Redesigning an antibody Fv against methionine–tRNA ligase

The target was methionine–tRNA ligase, the enzyme that attaches methionine to its tRNA, though the sequence used may cover only one domain. The binding site combined an acidic stretch of helix, several strands and the loops around them.

Target sequence: MTTKKPLSWAEFERVEMRVGTVVSAEPFPEARNPSYRLLFDFGELGQRKTSAQITDKYSPEELVGRQVVAVVNFPPKQIANMMSECLVLGGIEGKIITLLRPDGVVKNGTRVG

Starting antibody Fv: VH: EVQLQQSGAELVKPGASVKLSCTASGFSSTYSISHWVKQRPEQGLEWIGRIDLLNGETKYDPKFQGKATITADTSSNSAYLQLSSLTSEDTAVYYCSRGATGTTLQYWGQGTLVTVSA VL: DIQMTQSPSSLSASLGGKVTITCKASQDIQKFLAWYQHKPGKGPRLLIHYTSKLFPGIPSRFSGSGSGRDYSFSISNLEPEDIATYYCLQGFEGATFGGGTKLEIK

This is the structural model for those sequences.
Amino acid sequence: MTTKKPLSWAEFERVEMRVGTVVSAEPFPEARNPSYRLLFDFGELGQRKTSAQITDKYSPEELVGRQVVAVVNFPPKQIANMMSECLVLGGIEGKIITLLRPDGVVKNGTRVG
Amino acid sequence: EVQLQQSGAELVKPGASVKLSCTASGFSSTYSISHWVKQRPEQGLEWIGRIDLLNGETKYDPKFQGKATITADTSSNSAYLQLSSLTSEDTAVYYCSRGATGTTLQYWGQGTLVTVSA
Amino acid sequence: DIQMTQSPSSLSASLGGKVTITCKASQDIQKFLAWYQHKPGKGPRLLIHYTSKLFPGIPSRFSGSGSGRDYSFSISNLEPEDIATYYCLQGFEGATFGGGTKLEIK
């Protein structure tokens, strides 16, 4: 049973999701919780920054070159000393986050629907 | 400490098959992509193919279609390369590699020499 | 399928010098390009992934750049330990190695 109101197709389409590739990942000690500062390449959409609490499962070197799915049309948000510009998506199991990725390599900036 | 341990050298006859193994230890579960690479004597590296241990999906270089079969055993964190209908062209060192992204071969085994001789 | 043309096939350089190796892909590979070092008797070693990003533990005298179909790799301040064969690898569709470059230091 869902816990939210029914969704319209128009509401779903307002969420702009794209495939990006992690360009860099580094510790983000200014953040309240253990996090990485991430930079993504979204191809023609340019590069975007975010933070993510994924240190339990991932090391920085295994993130670089990994493709992810992210929401790219949130307004920028200040997180500690960084401006977050997208939301990376993952499966949430308690505090463990497992990143979503495309099943095969696709062009950066590819729309997700 | 991450480690990829490959099976020992093989001496086999033409027409036979061989199955090589590669067992990973110390890797996080995110290192789920296992690759195989061939290097003939005094020649360059050739990518054979890969398997994603999470879903069993394989991809091969077209040159190795029908020659190579890549399988995995997630419970032992192992990958296997089977080579069929062996000829002298299959004499080579075979490397396994493990990656997290599917786009790079991040860690490598020591290599296994296969010698095909009558 | 994607072909990788690596140049030169061999080169010789002096200690402390700089060398540059290039790879050209048969199509746009979206920066999914890595560089490997291979020494006899050992497995290859990843140096650079995603065109320009150093793998952990790799000295900054190794560098890479490029986009689209055209990529280059440089080693500055050459040391004796850099004697090896170097390979590019595209990872956009399957994987394809370049032909390799044997580096000698005189």

All structures and binding outcomes here came from a model, and none was measured. Residues are numbered sequentially along each chain, without an antibody numbering scheme.

On the target, the helix presented E61 and E62, the strands included T21, V23, D41 and G65 to Q67, and one loop ran from R101 to N108. Each variant was built on the best design so far and compared with it.

The first variant changed Y to K at heavy-chain position 31 and F to D at light-chain position 55, and it was predicted to diminish binding. The lysine lay against target E62, as the tyrosine had, but formed no salt bridge. The aspartate lost the phenylalanine's contact with target E61, and heavy-chain Q106 lost its hydrogen bond to that residue's backbone. A negative charge near the acidic helix may have been unfavorable, though either substitution could have contributed.

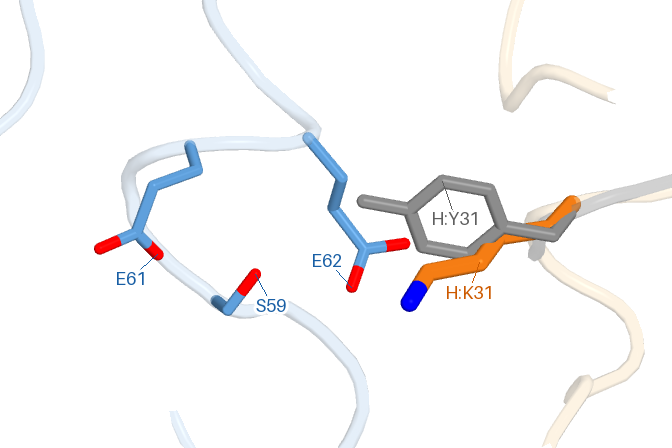
Y to K at heavy-chain position 31, with the old side chain gray, the new one orange and target S59, E61 and E62 blue. Only one of the repeated predictions is pictured each time, with dashes for its possible hydrogen bonds; the text counts only contacts that most of the models share.

A lone substitution of F to V at light-chain position 55 was predicted to be neutral, so the starting design stayed. Both contacts with target E61 disappeared again. They therefore seemed dispensable, which pointed to the new charges or the missing tyrosine as the earlier problem.

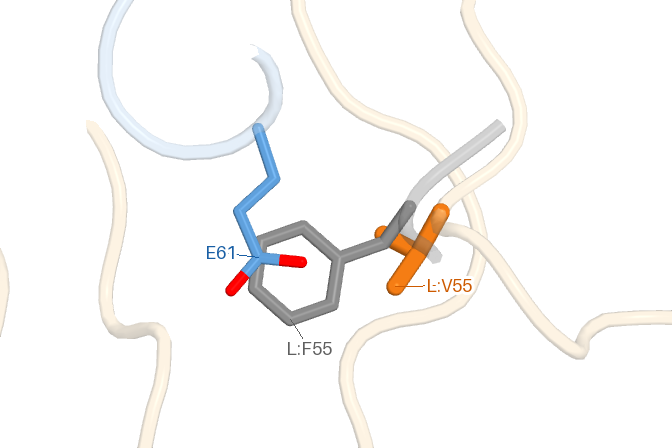
F to V at light-chain position 55, beside target E61.

With S to W at heavy-chain position 32 and A to K at heavy-chain position 100, the antibody was far less likely to bind, by the model. The serine had only grazed target R101, while the alanine had rested on target E62 and made a backbone hydrogen bond to target R66. The model could not place this variant reliably. Crowding by either larger side chain was a plausible cause.

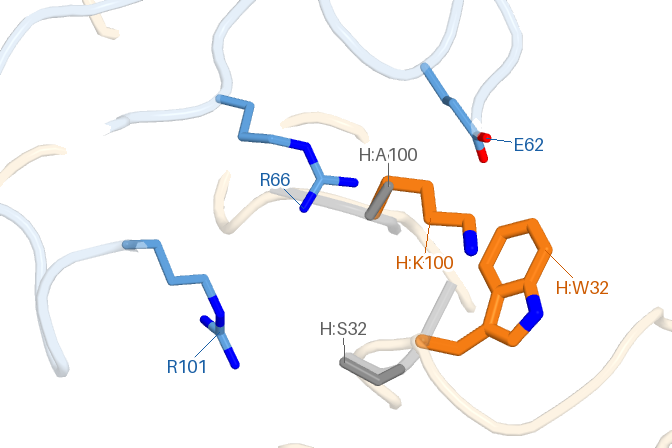
A to K at heavy-chain position 100 and S to W at heavy-chain position 32, with target E62, R66 and R101.

Changing F to Y at light-chain position 92 was predicted to be beneficial, and this became the best design so far. Both rings lay against target V105. Elsewhere, light-chain F32 gained contact with target G65, and light-chain K53 lost contact with target V23. The added hydroxyl showed no hydrogen bond, so the contacts did not clearly explain the gain.

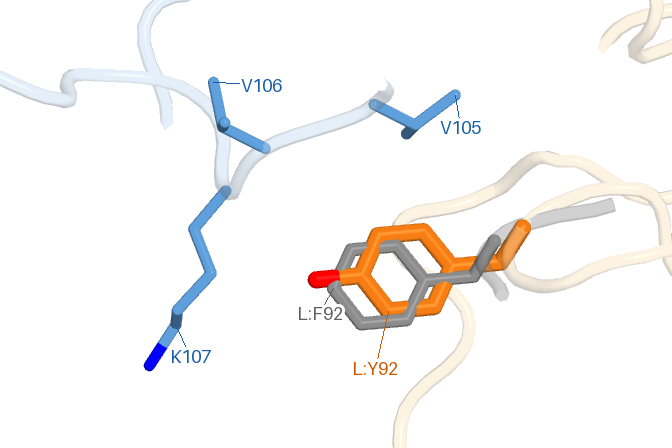
F to Y at light-chain position 92, with target V105, V106 and K107.

The next variant combined S to V at heavy-chain position 28, Y to F at light-chain position 50 and K to F at light-chain position 53. It was predicted to be harmless but no better, and was not kept. The valine, like the serine, only brushed target E62. Without its hydroxyl, light-chain residue 50 lost hydrogen bonds to target D41 and N108, though its ring still covered target T21 and V23. Light-chain F53 and H49 made new contacts with target V23, which may have offset the losses.

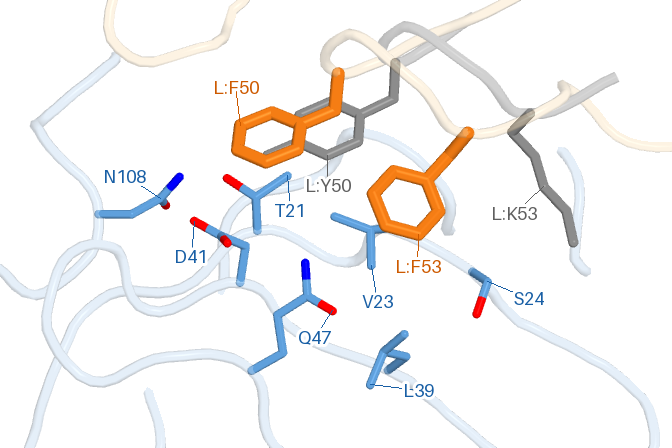
Y to F at light-chain position 50 and K to F at light-chain position 53, with target residues including T21, V23, D41 and N108.

Y to T at light-chain position 50, made alone, was predicted to be strongly deleterious. The tyrosine had covered target T21, V23 and G65 while hydrogen bonding to target D41 and N108, and no dependable binding geometry emerged without it. Since phenylalanine had been tolerated, albeit with other substitutions, the ring probably mattered more than the hydroxyl. Threonine was presumably too short to span this patch.

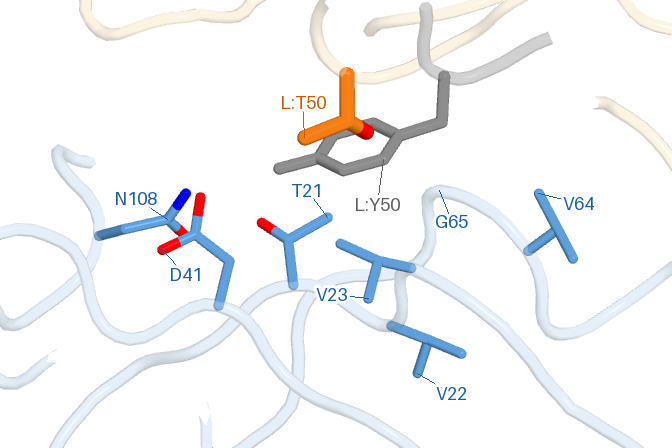
Y to T at light-chain position 50, with target residues including T21, V23, D41, G65 and N108.

When A to W at heavy-chain position 100 was paired with Y to H at light-chain position 50, the modelled interaction got much weaker. The alanine had sat against target E62 and the tyrosine across the target's strands, but the new complex was too uncertain to assign contacts. Tryptophan's bulk, histidine's smaller and more polar ring, or both could have been responsible.

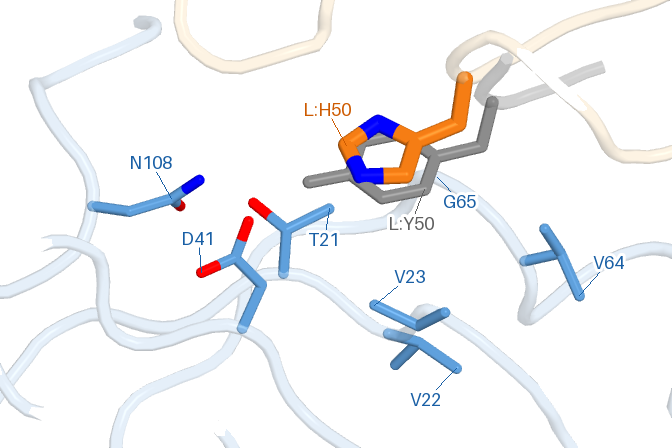
Y to H at light-chain position 50, with target residues including T21, V23, D41 and N108.

Together, G to Y at heavy-chain position 102 and H to N at light-chain position 49 were predicted to boost binding, and both were carried forward. The glycine had made no lasting contact, whereas the tyrosine reached target G104 and V105. A flat ring can suit the backbone that a target glycine leaves exposed. The asparagine, a framework residue, kept the histidine's contact with target V64 and added a hydrogen bond to its backbone. Either substitution could have supplied the gain.

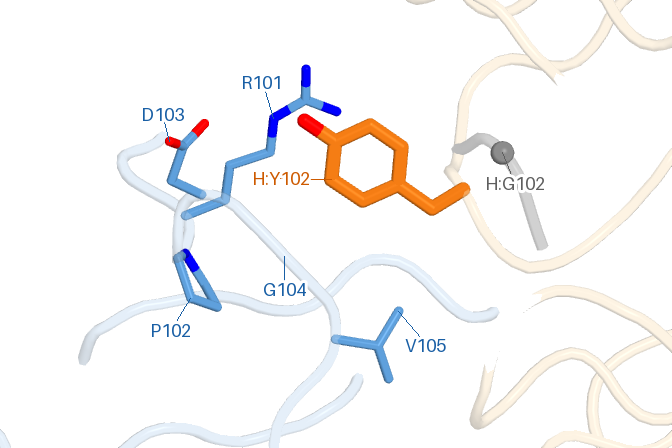
G to Y at heavy-chain position 102, beside target R101 to V105.

Another variant changed S to K at heavy-chain position 28, A to S at heavy-chain position 100 and A to G at light-chain position 95. The modelled interaction got stronger, and all three entered the best design so far. Where heavy-chain S28 had hardly reached target E62, the long, positive lysine formed a salt bridge with it and a hydrogen bond to the backbone of target K57. Heavy-chain S100 stayed small, kept the alanine's contacts and added a hydrogen bond to the backbone of target E62. Light-chain residue 95 had no stable target contact in either form. The new polar contacts may have outweighed the loss of heavy-chain T30's packing against target E62 and heavy-chain Q106's bond to target E61.

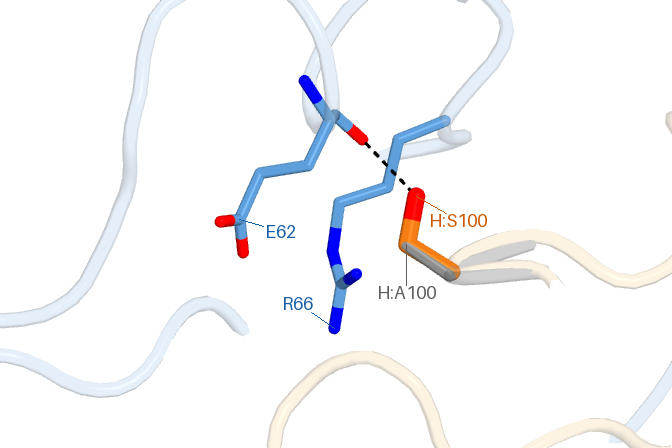
A to S at heavy-chain position 100, with target E62 and R66.

E to D at light-chain position 93 left the modelled interaction about the same and was not adopted. Neither residue engaged the target consistently, and the shorter side chain preserved the charge.

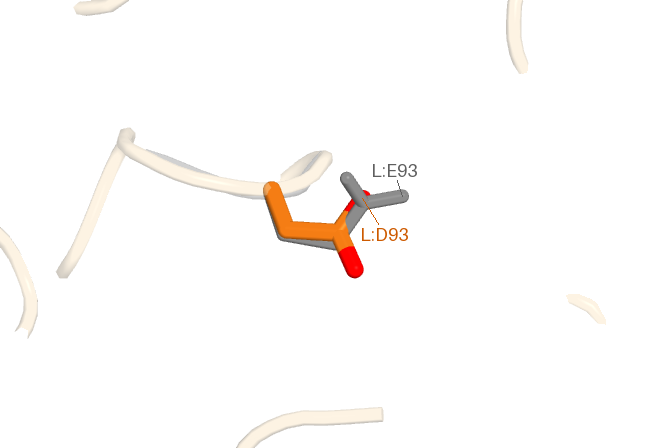
E to D at light-chain position 93, with no target residue near enough to draw.

Substituting I to Y at heavy-chain position 33 and Y to E at heavy-chain position 102 was predicted to be neutral, and neither was retained. The new tyrosine leaned on target R101 and hydrogen bonded to it, where the isoleucine had scarcely made contact. The glutamate gave up contacts with target R101 and G104, but stayed on target V105 and bonded to its backbone. Gains and losses may have cancelled.

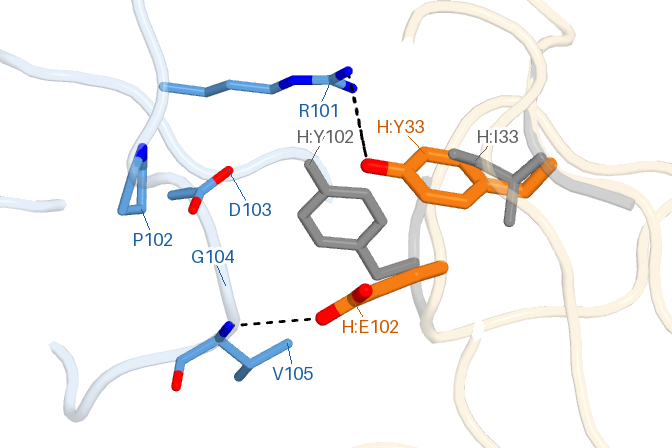
Y to E at heavy-chain position 102 and I to Y at heavy-chain position 33, with target R101 to V105.

A variant carrying Y to V at heavy-chain position 102, N to H at light-chain position 49 and G to V at light-chain position 91 was predicted to be very harmful. Heavy-chain V102 only skimmed target V105, leaving most of the tyrosine's footprint empty, and the restored histidine lacked the hydrogen bond to target V64. Light-chain V91 added bulk without improving on the glycine's marginal contact with target V105. Light-chain F32 and Y50 both lost target T21 while contacts appeared elsewhere, suggesting that the interface had shifted.

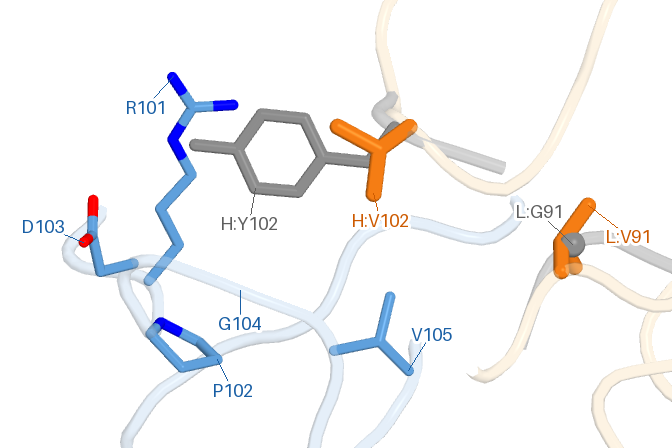
Y to V at heavy-chain position 102 and G to V at light-chain position 91, with target R101 to V105.

F to L at light-chain position 32 made the antibody less likely to bind, by the model. The phenylalanine had pressed against target T21, Q67 and V105, whereas the leucine made only glancing contacts with target T21, G65 and V105. Hydrophobicity alone was apparently not enough, and the broad ring seemed better able to bridge strands and loop.

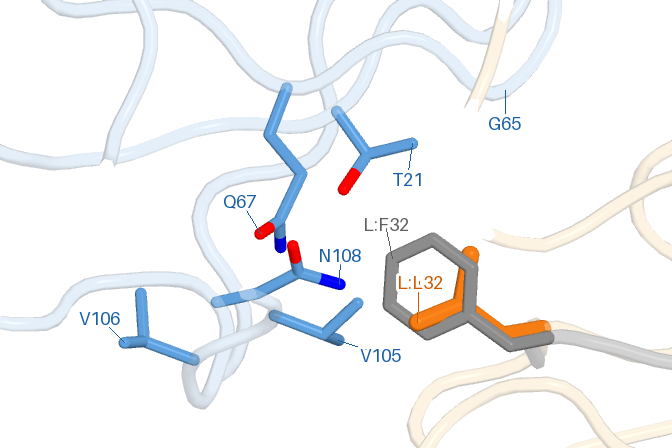
F to L at light-chain position 32, with target residues including T21, G65, Q67 and V105.

Combining K to T at heavy-chain position 28, Y to A at heavy-chain position 102 and Q to N at light-chain position 30 was predicted to be deleterious. The threonine lost the salt bridge to target E62 and the hydrogen bond to target K57, and the alanine fell short of the target loop. The asparagine preserved the glutamine's contacts with target K107 and N108, so the heavy-chain substitutions were the likelier causes.

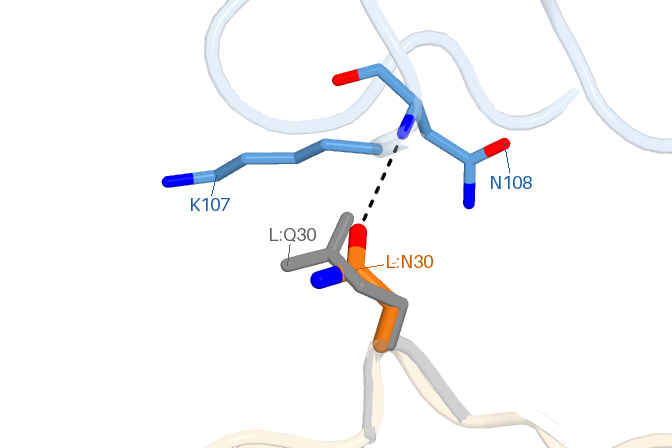
Q to N at light-chain position 30, with target K107 and N108.

On its own, S to R at heavy-chain position 100 was predicted to diminish binding sharply. The serine had fitted against target E62 and R66, but with arginine the model found no convincing arrangement. This echoed the lysine and tryptophan variants and suggested a lack of room, even for a charge that complemented the nearby glutamate.

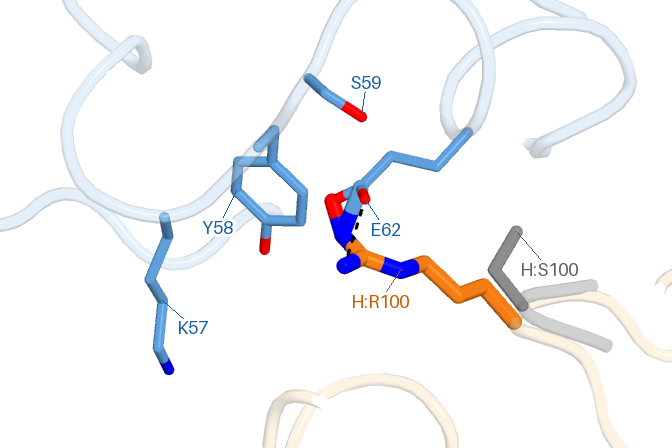
S to R at heavy-chain position 100, with target K57, Y58, S59 and E62.

The best design overall carried heavy-chain K28, S100 and Y102 with light-chain N49, Y92 and G95. By the model, it was far more likely to bind than the starting antibody, and its interface was predicted with confidence.

Final sequence: VH: EVQLQQSGAELVKPGASVKLSCTASGFKSTYSISHWVKQRPEQGLEWIGRIDLLNGETKYDPKFQGKATITADTSSNSAYLQLSSLTSEDTAVYYCSRGSTYTTLQYWGQGTLVTVSA VL: DIQMTQSPSSLSASLGGKVTITCKASQDIQKFLAWYQHKPGKGPRLLINYTSKLFPGIPSRFSGSGSGRDYSFSISNLEPEDIATYYCLQGYEGGTFGGGTKLEIK

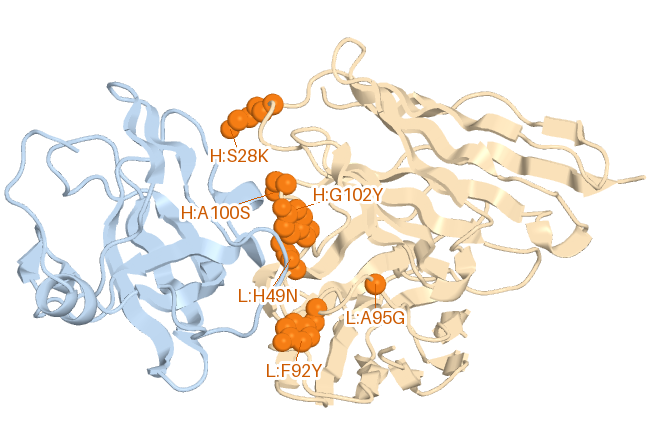
The final complex, with the target pale blue, the antibody pale orange and side chains that differ from the start as orange spheres.

Against this target, the predictions favored aromatic rings at light-chain positions 32 and 50, over the strands, and tyrosine at light-chain position 92, beside target V105. Single substitutions supported each of these. With less certainty, because they arrived in combinations, they favored lysine at heavy-chain position 28 to pair with target E62, a side chain large enough to reach the target loop at heavy-chain position 102, and asparagine at light-chain position 49 to bond with the backbone of target V64. Heavy-chain position 100 fared best with a small residue, serine or alanine. The predictions argued against bulk there, against giving up the light-chain rings and, more tentatively, against placing an acidic residue beside target E61.